# A helical minibinder on the surface of HlyU

The surface this binder covers on HlyU, a bacterial transcriptional activator, is built mostly from helices. It offers leucine, isoleucine and methionine side chains, with polar and charged residues nearby. The binder is a three-helix protein of 72 residues.

Target sequence: MESKEAIAALLALGQRTRLDAYRLLLEQGPDGLRVTEISKRLGVNISTMSRHLGHLERTGLLHSWRLEREVIYAVDDNGIQQLMNFLTENCCRANPATCKWADHPSEK

Starting binder: SIEDLSMEERIDLWLEAMEGDMADFRRKMEAVKDSPNAWELMIRHFLEFHEKFQAKAQEYMTDKDRDDFLRQ

Co-folded model of the target and the binder:
């Protein structure tokens, strides 16, 4: 991840609604949540929530897929790993133990 | 003066000003890497760093700079 991309991801988290959505999705793990459920839990209308989730996805912090007629969002493990690597400098090269979560994101 | 600098020069100064906070974040990540709940602790430290990053941004980036950066 280049510095420009990392800064864009960090700035995307600098808005309260996007930060709250990101934290909620971190708690859900890889199963994610429907846009409607995220909207309901955060008290944000669906069109606004969809725009914020799309912004986070464009930075690589979330990914989405369709299940039937619904869109599911979840934290993108690769995106957050790349951002953490930028912040820690050579995290995976110099310290493989710091990268264990990338191999086993739901387990230690 | 910051007003005479390009957006890229301001970003470089901002990242330099954050060097201590980035080193602190790296140190905290290293401290928890072997704990049973390392993933949760690492995410917590990242979100704390993120708050410092956002606070510092006010010193180095205007709203226009942020808009221009995000458009790229």
């Amino acid at each position: 991840m280049e510095s420009k991309e990392a800064i864009a991801a960090l700035l995307a988290l600098g808005q309260r609604t996007r930060l709250d959505a990101y934290r909620l999705l971190l708690e859900q793990g890889p199963d994610g949540l429907r846009v409607t459920e995220i909207s309901k839990r955060l008290g944000v209308n669906i069109s606004t929530m969809s725009r914020h989730l799309g912004h986070l996805e464009r930075t690589g912090l979330l990914h989405s897929w369709r299940l039937e007629r619904e869109v599911i969002y979840a934290v993108d493990d690769n995106g957050i790993q790349q951002l953490m690597n930028f912040l820690t400098e050579n995290c995976c090269r110099a310290n493989p133990a710091t990268c264990k979560w990338a191999d086993h994101p739901s387990e230690k | 003066s910051i007003e005479d600098l390009s957006m890229e020069e301001r970003i470089d100064l901002w990242l330099e000003a954050m060097e201590g906070d980035m080193a602190d974040f790296r140190r905290k990540m290293e401290a928890v890497k072997d704990s049973p709940n390392a993933w949760e602790l690492m995410i917590r430290h990242f979100l704390e760093f993120h708050e410092k990053f956002q606070a510092k941004a006010q010193e180095y980036m205007t709203d226009k700079d942020r808009d221009d950066f995000l458009r790229q």

All structures and binding outcomes here are computed predictions, not measurements. Each step mutates the current lead, the best-ranked design so far, and only an improvement is carried forward.

## The hydrophobic patch and its margins

Step 1 changes binder leucine 15 to glutamate and glutamate 30 to histidine. Leu15 rests against target Ile7, while Glu30 has no lasting contact. The variant's predicted affinity stays about level with the start, which remains the lead. Glu15 now meets target Trp101 and His30 grazes target Thr88, apparently an even trade.

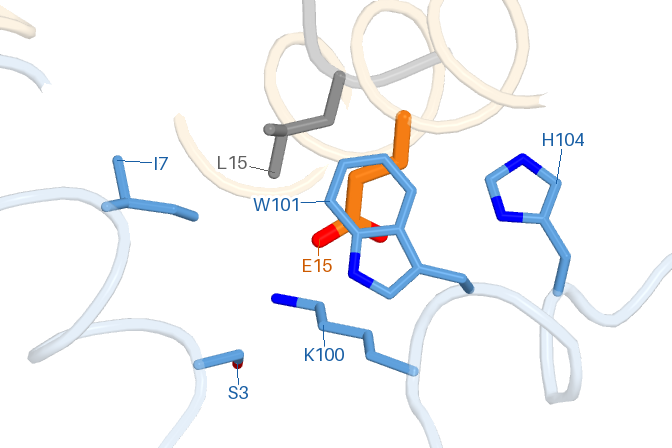
Leucine 15 to glutamate near target Ile7 and Trp101, with the old side chain gray, the new one orange and target residues blue. These views use one predicted model apiece and draw its polar contacts as dashes; the text follows the consensus of the predictions, so the two can differ.

Step 2 changes leucine 47 to proline and glutamine 72 to leucine. Leu47 lies against target Arg23, and Gln72 brushes target Lys4. In the model, the pair makes the binder less sticky toward HlyU. No reliable bound arrangement emerges. Proline may disrupt the second helix, though its effect is not isolated.

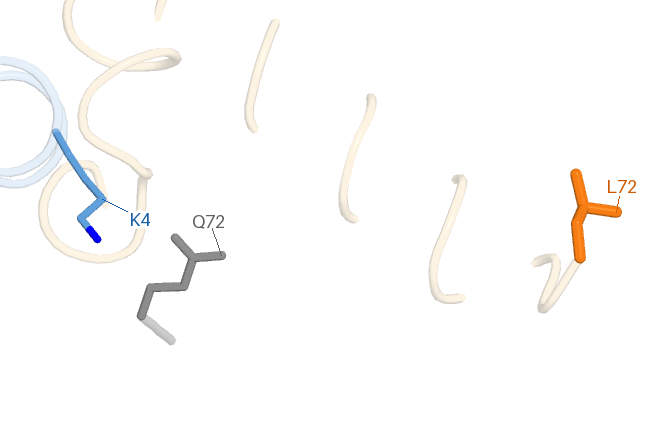
Glutamine 72 to leucine beside target Lys4.

Step 3 changes phenylalanine 69, which covers target Lys4, Ile7 and Ala8, to tyrosine. One would expect this variant to bind about as tightly as the current lead, so it is set aside. Tyr69 hydrogen-bonds to the backbone of target Lys4 and reaches target Leu11, without evident benefit.

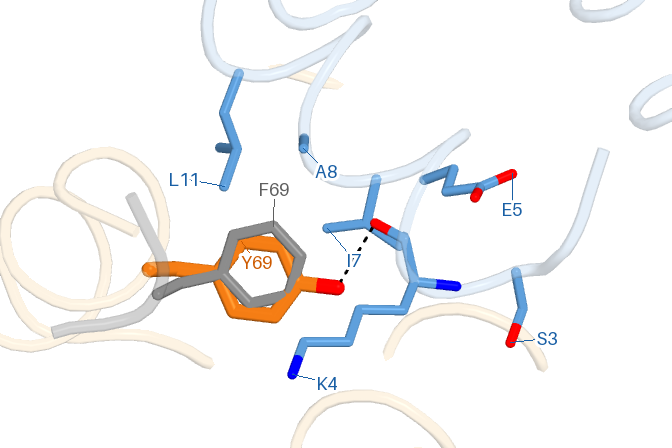
Phenylalanine 69 to tyrosine among target Lys4, Ile7, Ala8 and Leu11.

Step 4 changes phenylalanine 46 to tyrosine. Phe46 sits among target Leu10, Leu13, Ile80, Leu83, Met84 and Leu87. With this mutation, the binder is predicted to underperform the current lead. Its placement becomes uncertain, plausibly because a hydroxyl buried in this greasy pocket gives up water without finding a partner.

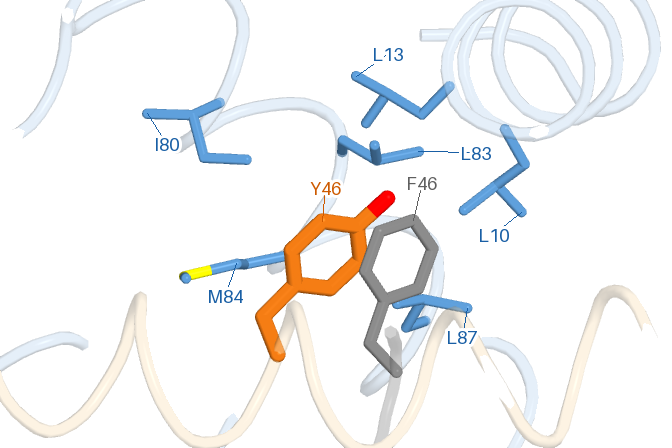
Phenylalanine 46 to tyrosine among target Leu10, Leu13, Ile80, Leu83, Met84 and Leu87.

## The binder's third helix

Step 5 changes arginine 66 to leucine and arginine 71 to aspartate. Arg66 only skims target Leu11, and Arg71 has no regular partner. Predicted affinity rises far above that of the current lead, and both mutations are kept. Leu66 settles against target Leu11, while Asp71 remains unengaged. A nonpolar neighbor probably suits that leucine, and shedding positive charge may help near the target's arginines, but the two contributions cannot be separated.

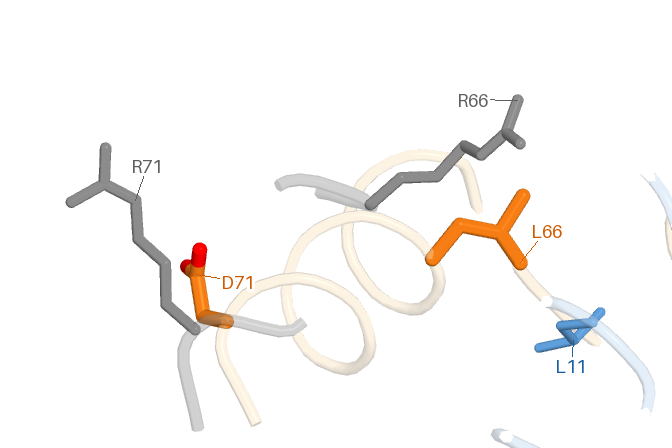
Arginine 66 to leucine and arginine 71 to aspartate, with target Leu11.

Step 6 again changes phenylalanine 69 to tyrosine. In this lead, Phe69 touches target Lys4, Ile7, Ala8 and Leu11. The mutation renders the modelled binder much stickier and is carried forward. The binder repositions: Tyr69 contacts only target Leu11, binder Ile11 moves from target Ile7 onto that same leucine, and binder Arg26 hydrogen-bonds to the backbone of target Leu87. Since this mutation is neutral in step 3, its value appears to depend on the changes of step 5.

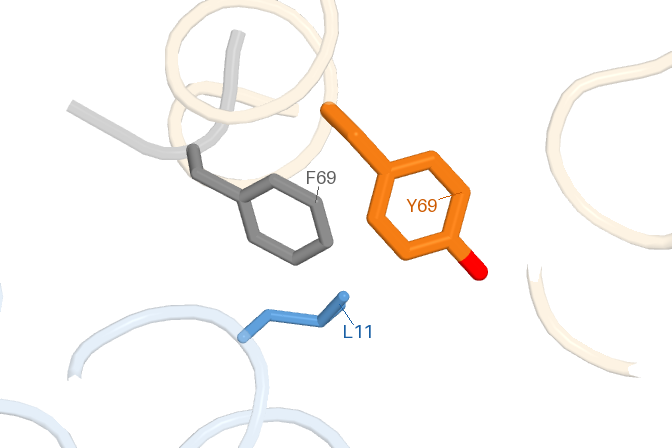
Phenylalanine 69 to tyrosine beside target Leu11.

Step 7 changes leucine 70, in contact with target Ala8, Leu11, Ala12 and His55, to methionine. The variant is expected to bind more weakly than the current lead. Met70 keeps all those partners except Ala8, and binder Trp39 loses target Gln81 and Met84. Branched leucine may fit better than flexible methionine.

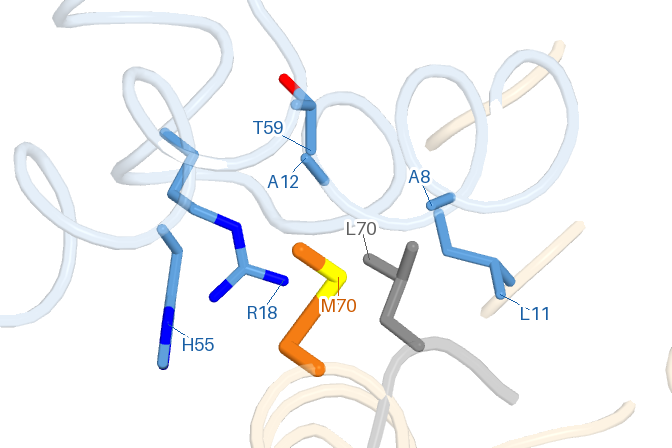
Leucine 70 to methionine near target Ala8, Leu11, Ala12 and His55.

Step 8 changes aspartate 67 to alanine and aspartate 71 to asparagine. Asp67 forms salt bridges with target Arg18 and Arg51, and Asp71 hydrogen-bonds to target His55. Carrying both mutations, the binder is predicted to fall far short of the current lead. It finds no dependable placement, probably because acids facing a basic patch are gone, though either loss could dominate.

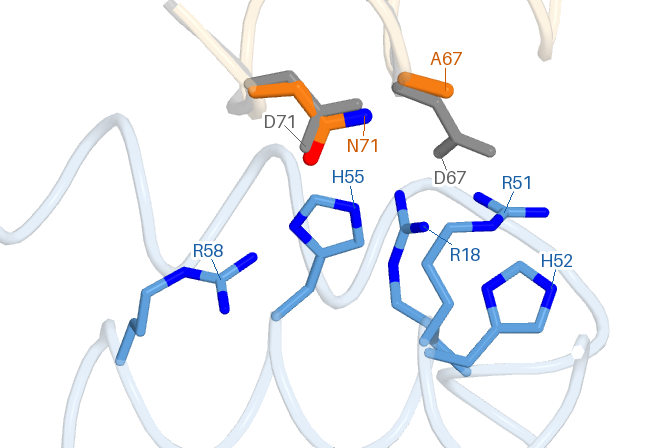
Aspartate 67 to alanine and aspartate 71 to asparagine, with target Arg18, Arg51, His55 and Arg58.

Step 9 changes glutamate 30 to leucine and aspartate 63 to histidine. Glu30 has no stable partner, whereas Asp63 hydrogen-bonds to target Gln15. Computed affinity sinks far below that of the current lead. Neither new residue holds on to HlyU, and the binder shifts. The lost hydrogen bond is the likelier cause.

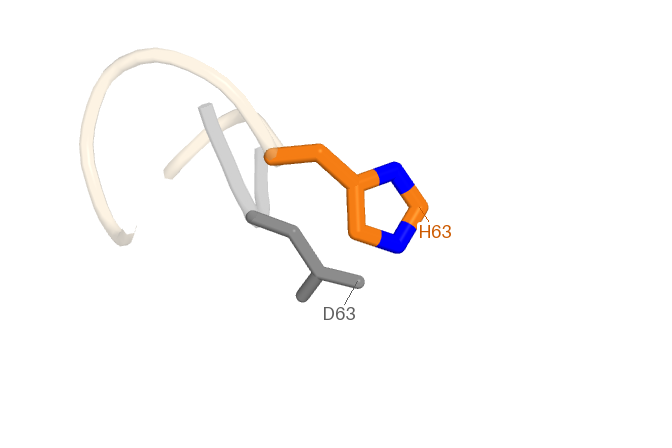
Aspartate 63 to histidine, with no target residue close enough to draw.

Step 10 changes leucine 66, which lies against target Leu11 and Gln15, to phenylalanine. In the prediction, this leaves the binder far less sticky. Phe66 retains only target Leu11, and binder Arg26 loses its hydrogen bond to the target backbone. The ring may be too bulky, suggesting that shape matters here as well as hydrophobicity.

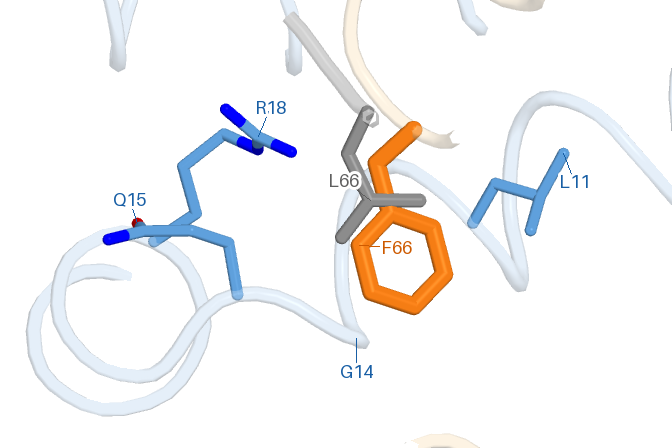
Leucine 66 to phenylalanine near target Leu11, Gly14, Gln15 and Arg18.

## Around the binder's first and second helices

Step 11 changes isoleucine 43 to tryptophan and aspartate 67 to tyrosine. Ile43 touches target Leu26, Ile80 and Met84, while Asp67 pairs with target Arg18 and Arg51. One would expect much weaker binding than with the current lead. No trustworthy complex results. Crowding by tryptophan, loss of the salt bridges, or both could be responsible.

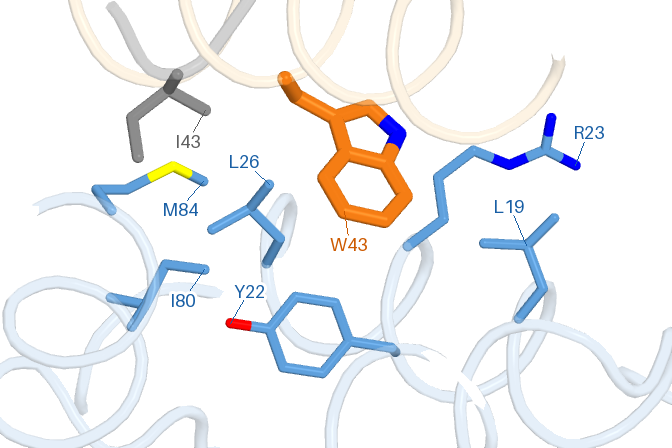
Isoleucine 43 to tryptophan near target Tyr22, Leu26, Ile80 and Met84.

Step 12 changes tryptophan 39 to glutamate and glutamate 51 to aspartate. Trp39 covers target Ile80, Gln81 and Met84. Glu51 bridges target Arg16 and Arg23, leans on target Leu19 and lies near the like charge of target Asp20. With this pair included, the binder is predicted to trail the current lead by a wide margin. Its position is unresolved. Glutamate probably suits the largely nonpolar patch poorly, and the shorter aspartate may not span both arginines.

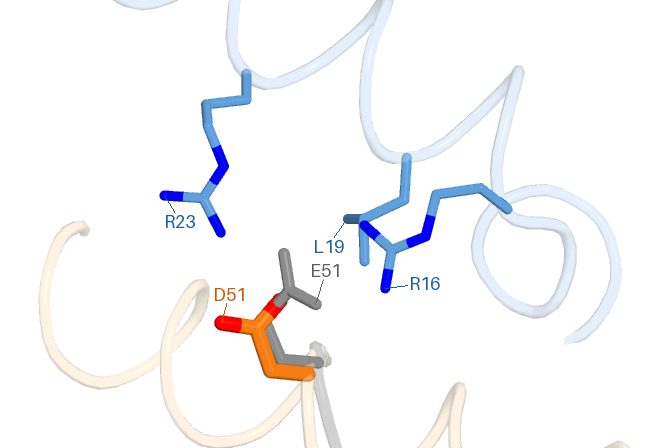
Glutamate 51 to aspartate with target Arg16, Leu19 and Arg23.

Step 13 changes arginine 27, which has no persistent target contact, to tyrosine. Predicted affinity drops below that of the current lead. Tyr27 just reaches target Ser106, and binder Asp63 loses its hydrogen bond to target Gln15. The local contacts do not explain the decline.

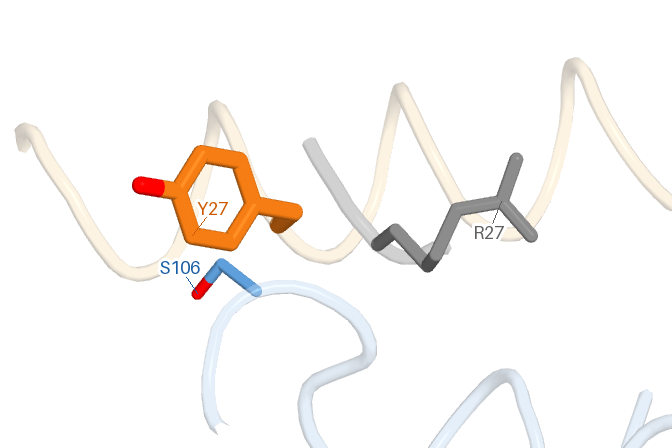
Arginine 27 to tyrosine beside target Ser106.

## The surface around target Gln15

Step 14 changes leucine 66 to lysine and leucine 70 to glycine. Together these leucines cover target Ala8, Leu11, Ala12, Gln15 and His55. The modelled binder becomes much less sticky. It shifts, with Lys66 making no sustained contact and Gly70 merely grazing target Gln15 and Arg18. Lost nonpolar packing is a likely reason, and glycine may also loosen the helix.

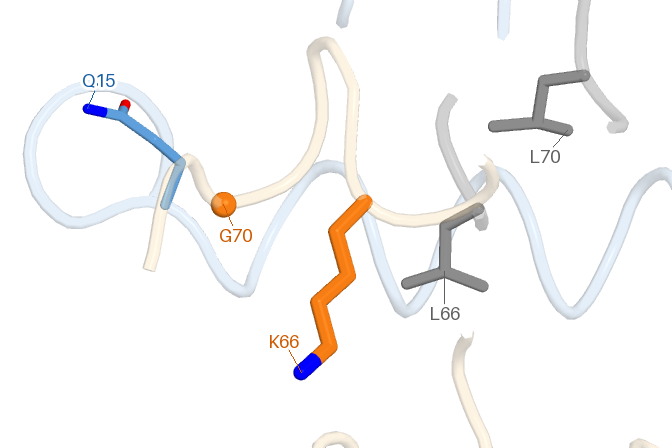
Leucine 66 to lysine and leucine 70 to glycine, with target Gln15.

Step 15 changes glutamine 54 to aspartate. Gln54 lies along target Gly14, Gln15 and Arg16, hydrogen-bonding to the arginine. The variant is expected to bind far more weakly than the current lead. The binder moves, and Asp54 scarcely reaches target Gly14. Even beside an arginine, a short acid seems a poor substitute for the longer, neutral amide.

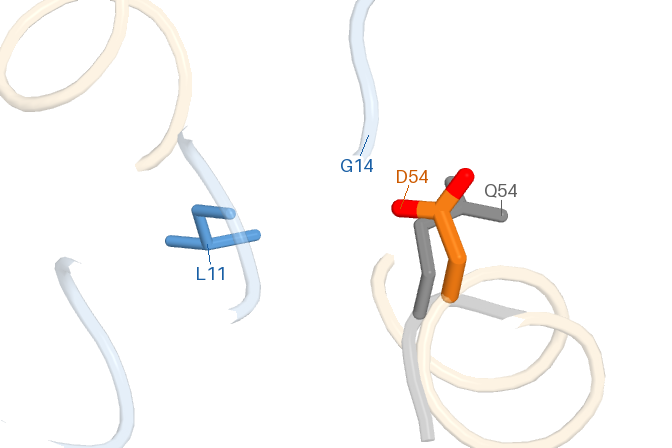
Glutamine 54 to aspartate near target Leu11 and Gly14.

Step 16 changes glutamate 30 to methionine and aspartate 67 to glutamate. Glu30 is unengaged, while Asp67 bridges target Arg18 and Arg51. With both mutations, the binder is predicted to underperform the current lead severely. It shifts, and neither new side chain keeps a target contact. Position 67 retains its charge, so length probably matters there, although an effect of Met30 cannot be excluded.

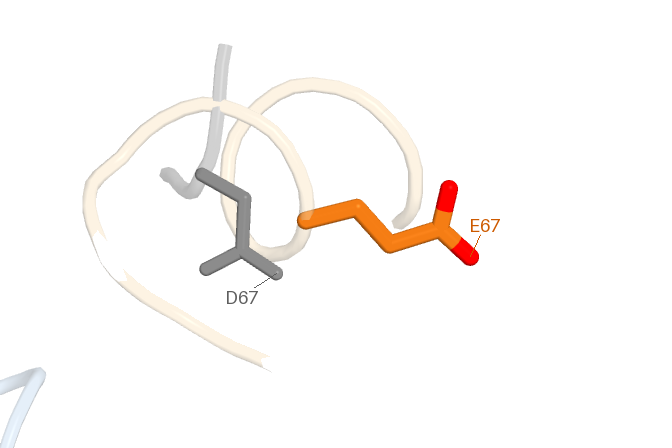
Aspartate 67 to glutamate, with no target residue near enough to show.

Step 17 changes histidine 50 to alanine and aspartate 63 to glutamate. His50 rests on target Leu13 and Leu19, and Asp63 hydrogen-bonds to target Gln15. Predicted affinity rises above that of the current lead, and both mutations are kept. Ala50 still touches target Leu19, Glu63 preserves the hydrogen bond, and binder Met42 and Phe46 gain target Met84 and Leu87, respectively. A smaller residue at 50 or a longer reach at 63 may let the binder seat more closely.

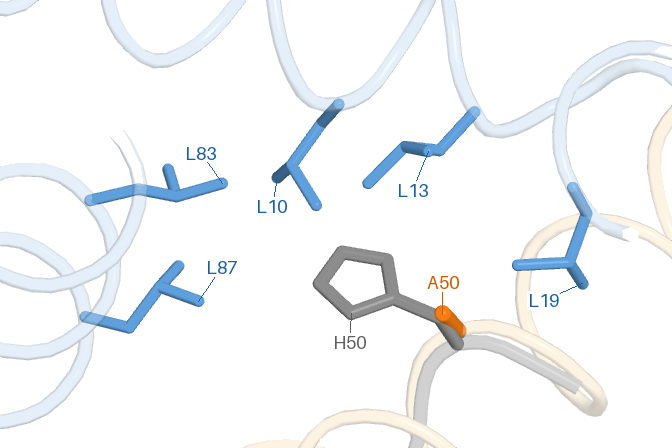
Histidine 50 to alanine near target Leu10, Leu13, Leu19 and Leu87.

## The whole interface

The best design combines steps 5, 6 and 17, carrying Ala50, Glu63, Leu66, Tyr69 and Asp71. Its predicted binding is far better than that of the start.

Final binder: SIEDLSMEERIDLWLEAMEGDMADFRRKMEAVKDSPNAWELMIRHFLEFAEKFQAKAQEYMTEKDLDDYLDQ

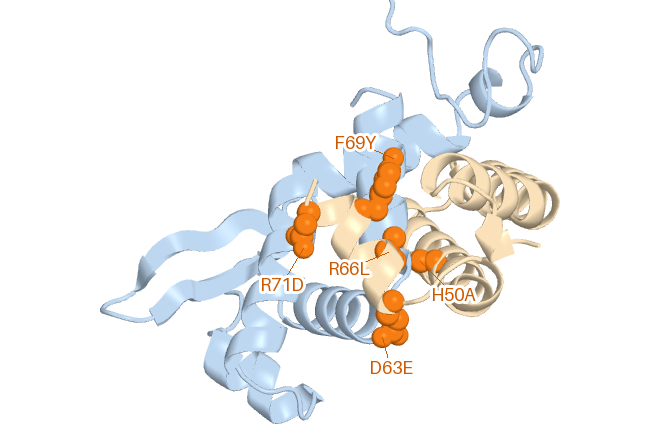
The final complex, with HlyU pale blue, the binder pale orange and side chains that differ from the start as orange spheres.

The predictions favor a binder that covers two nonpolar areas. Binder Trp39, Ile43 and Phe46 gather around target Ile80, with a plain aromatic ring preferred at 46. Binder Leu66, Tyr69 and Leu70 converge on target Leu11, where leucine outranks the alternatives tried at 66 and 70, and tyrosine helps only with Leu66 and Asp71 already present.

Around these areas, the favored polar residues match their partners in reach as well as chemistry. Binder Asp67 pairs with target Arg18 and Arg51, Glu51 with target Arg16 and Arg23, and Asp71 with target Arg58. Binder Gln54 and Glu63 hydrogen-bond to target Arg16 and Gln15, respectively, with Glu63 favored in combination with a small Ala50.

Single mutations argue against tyrosine at binder positions 27 and 46, aspartate at 54, phenylalanine at 66 and methionine at 70. Less conclusively, paired mutations argue against proline in the second helix, bulk at 43, charge at 39 or 66, glycine at 70, losing the acid at 63, and altering the acids at 51 or 67.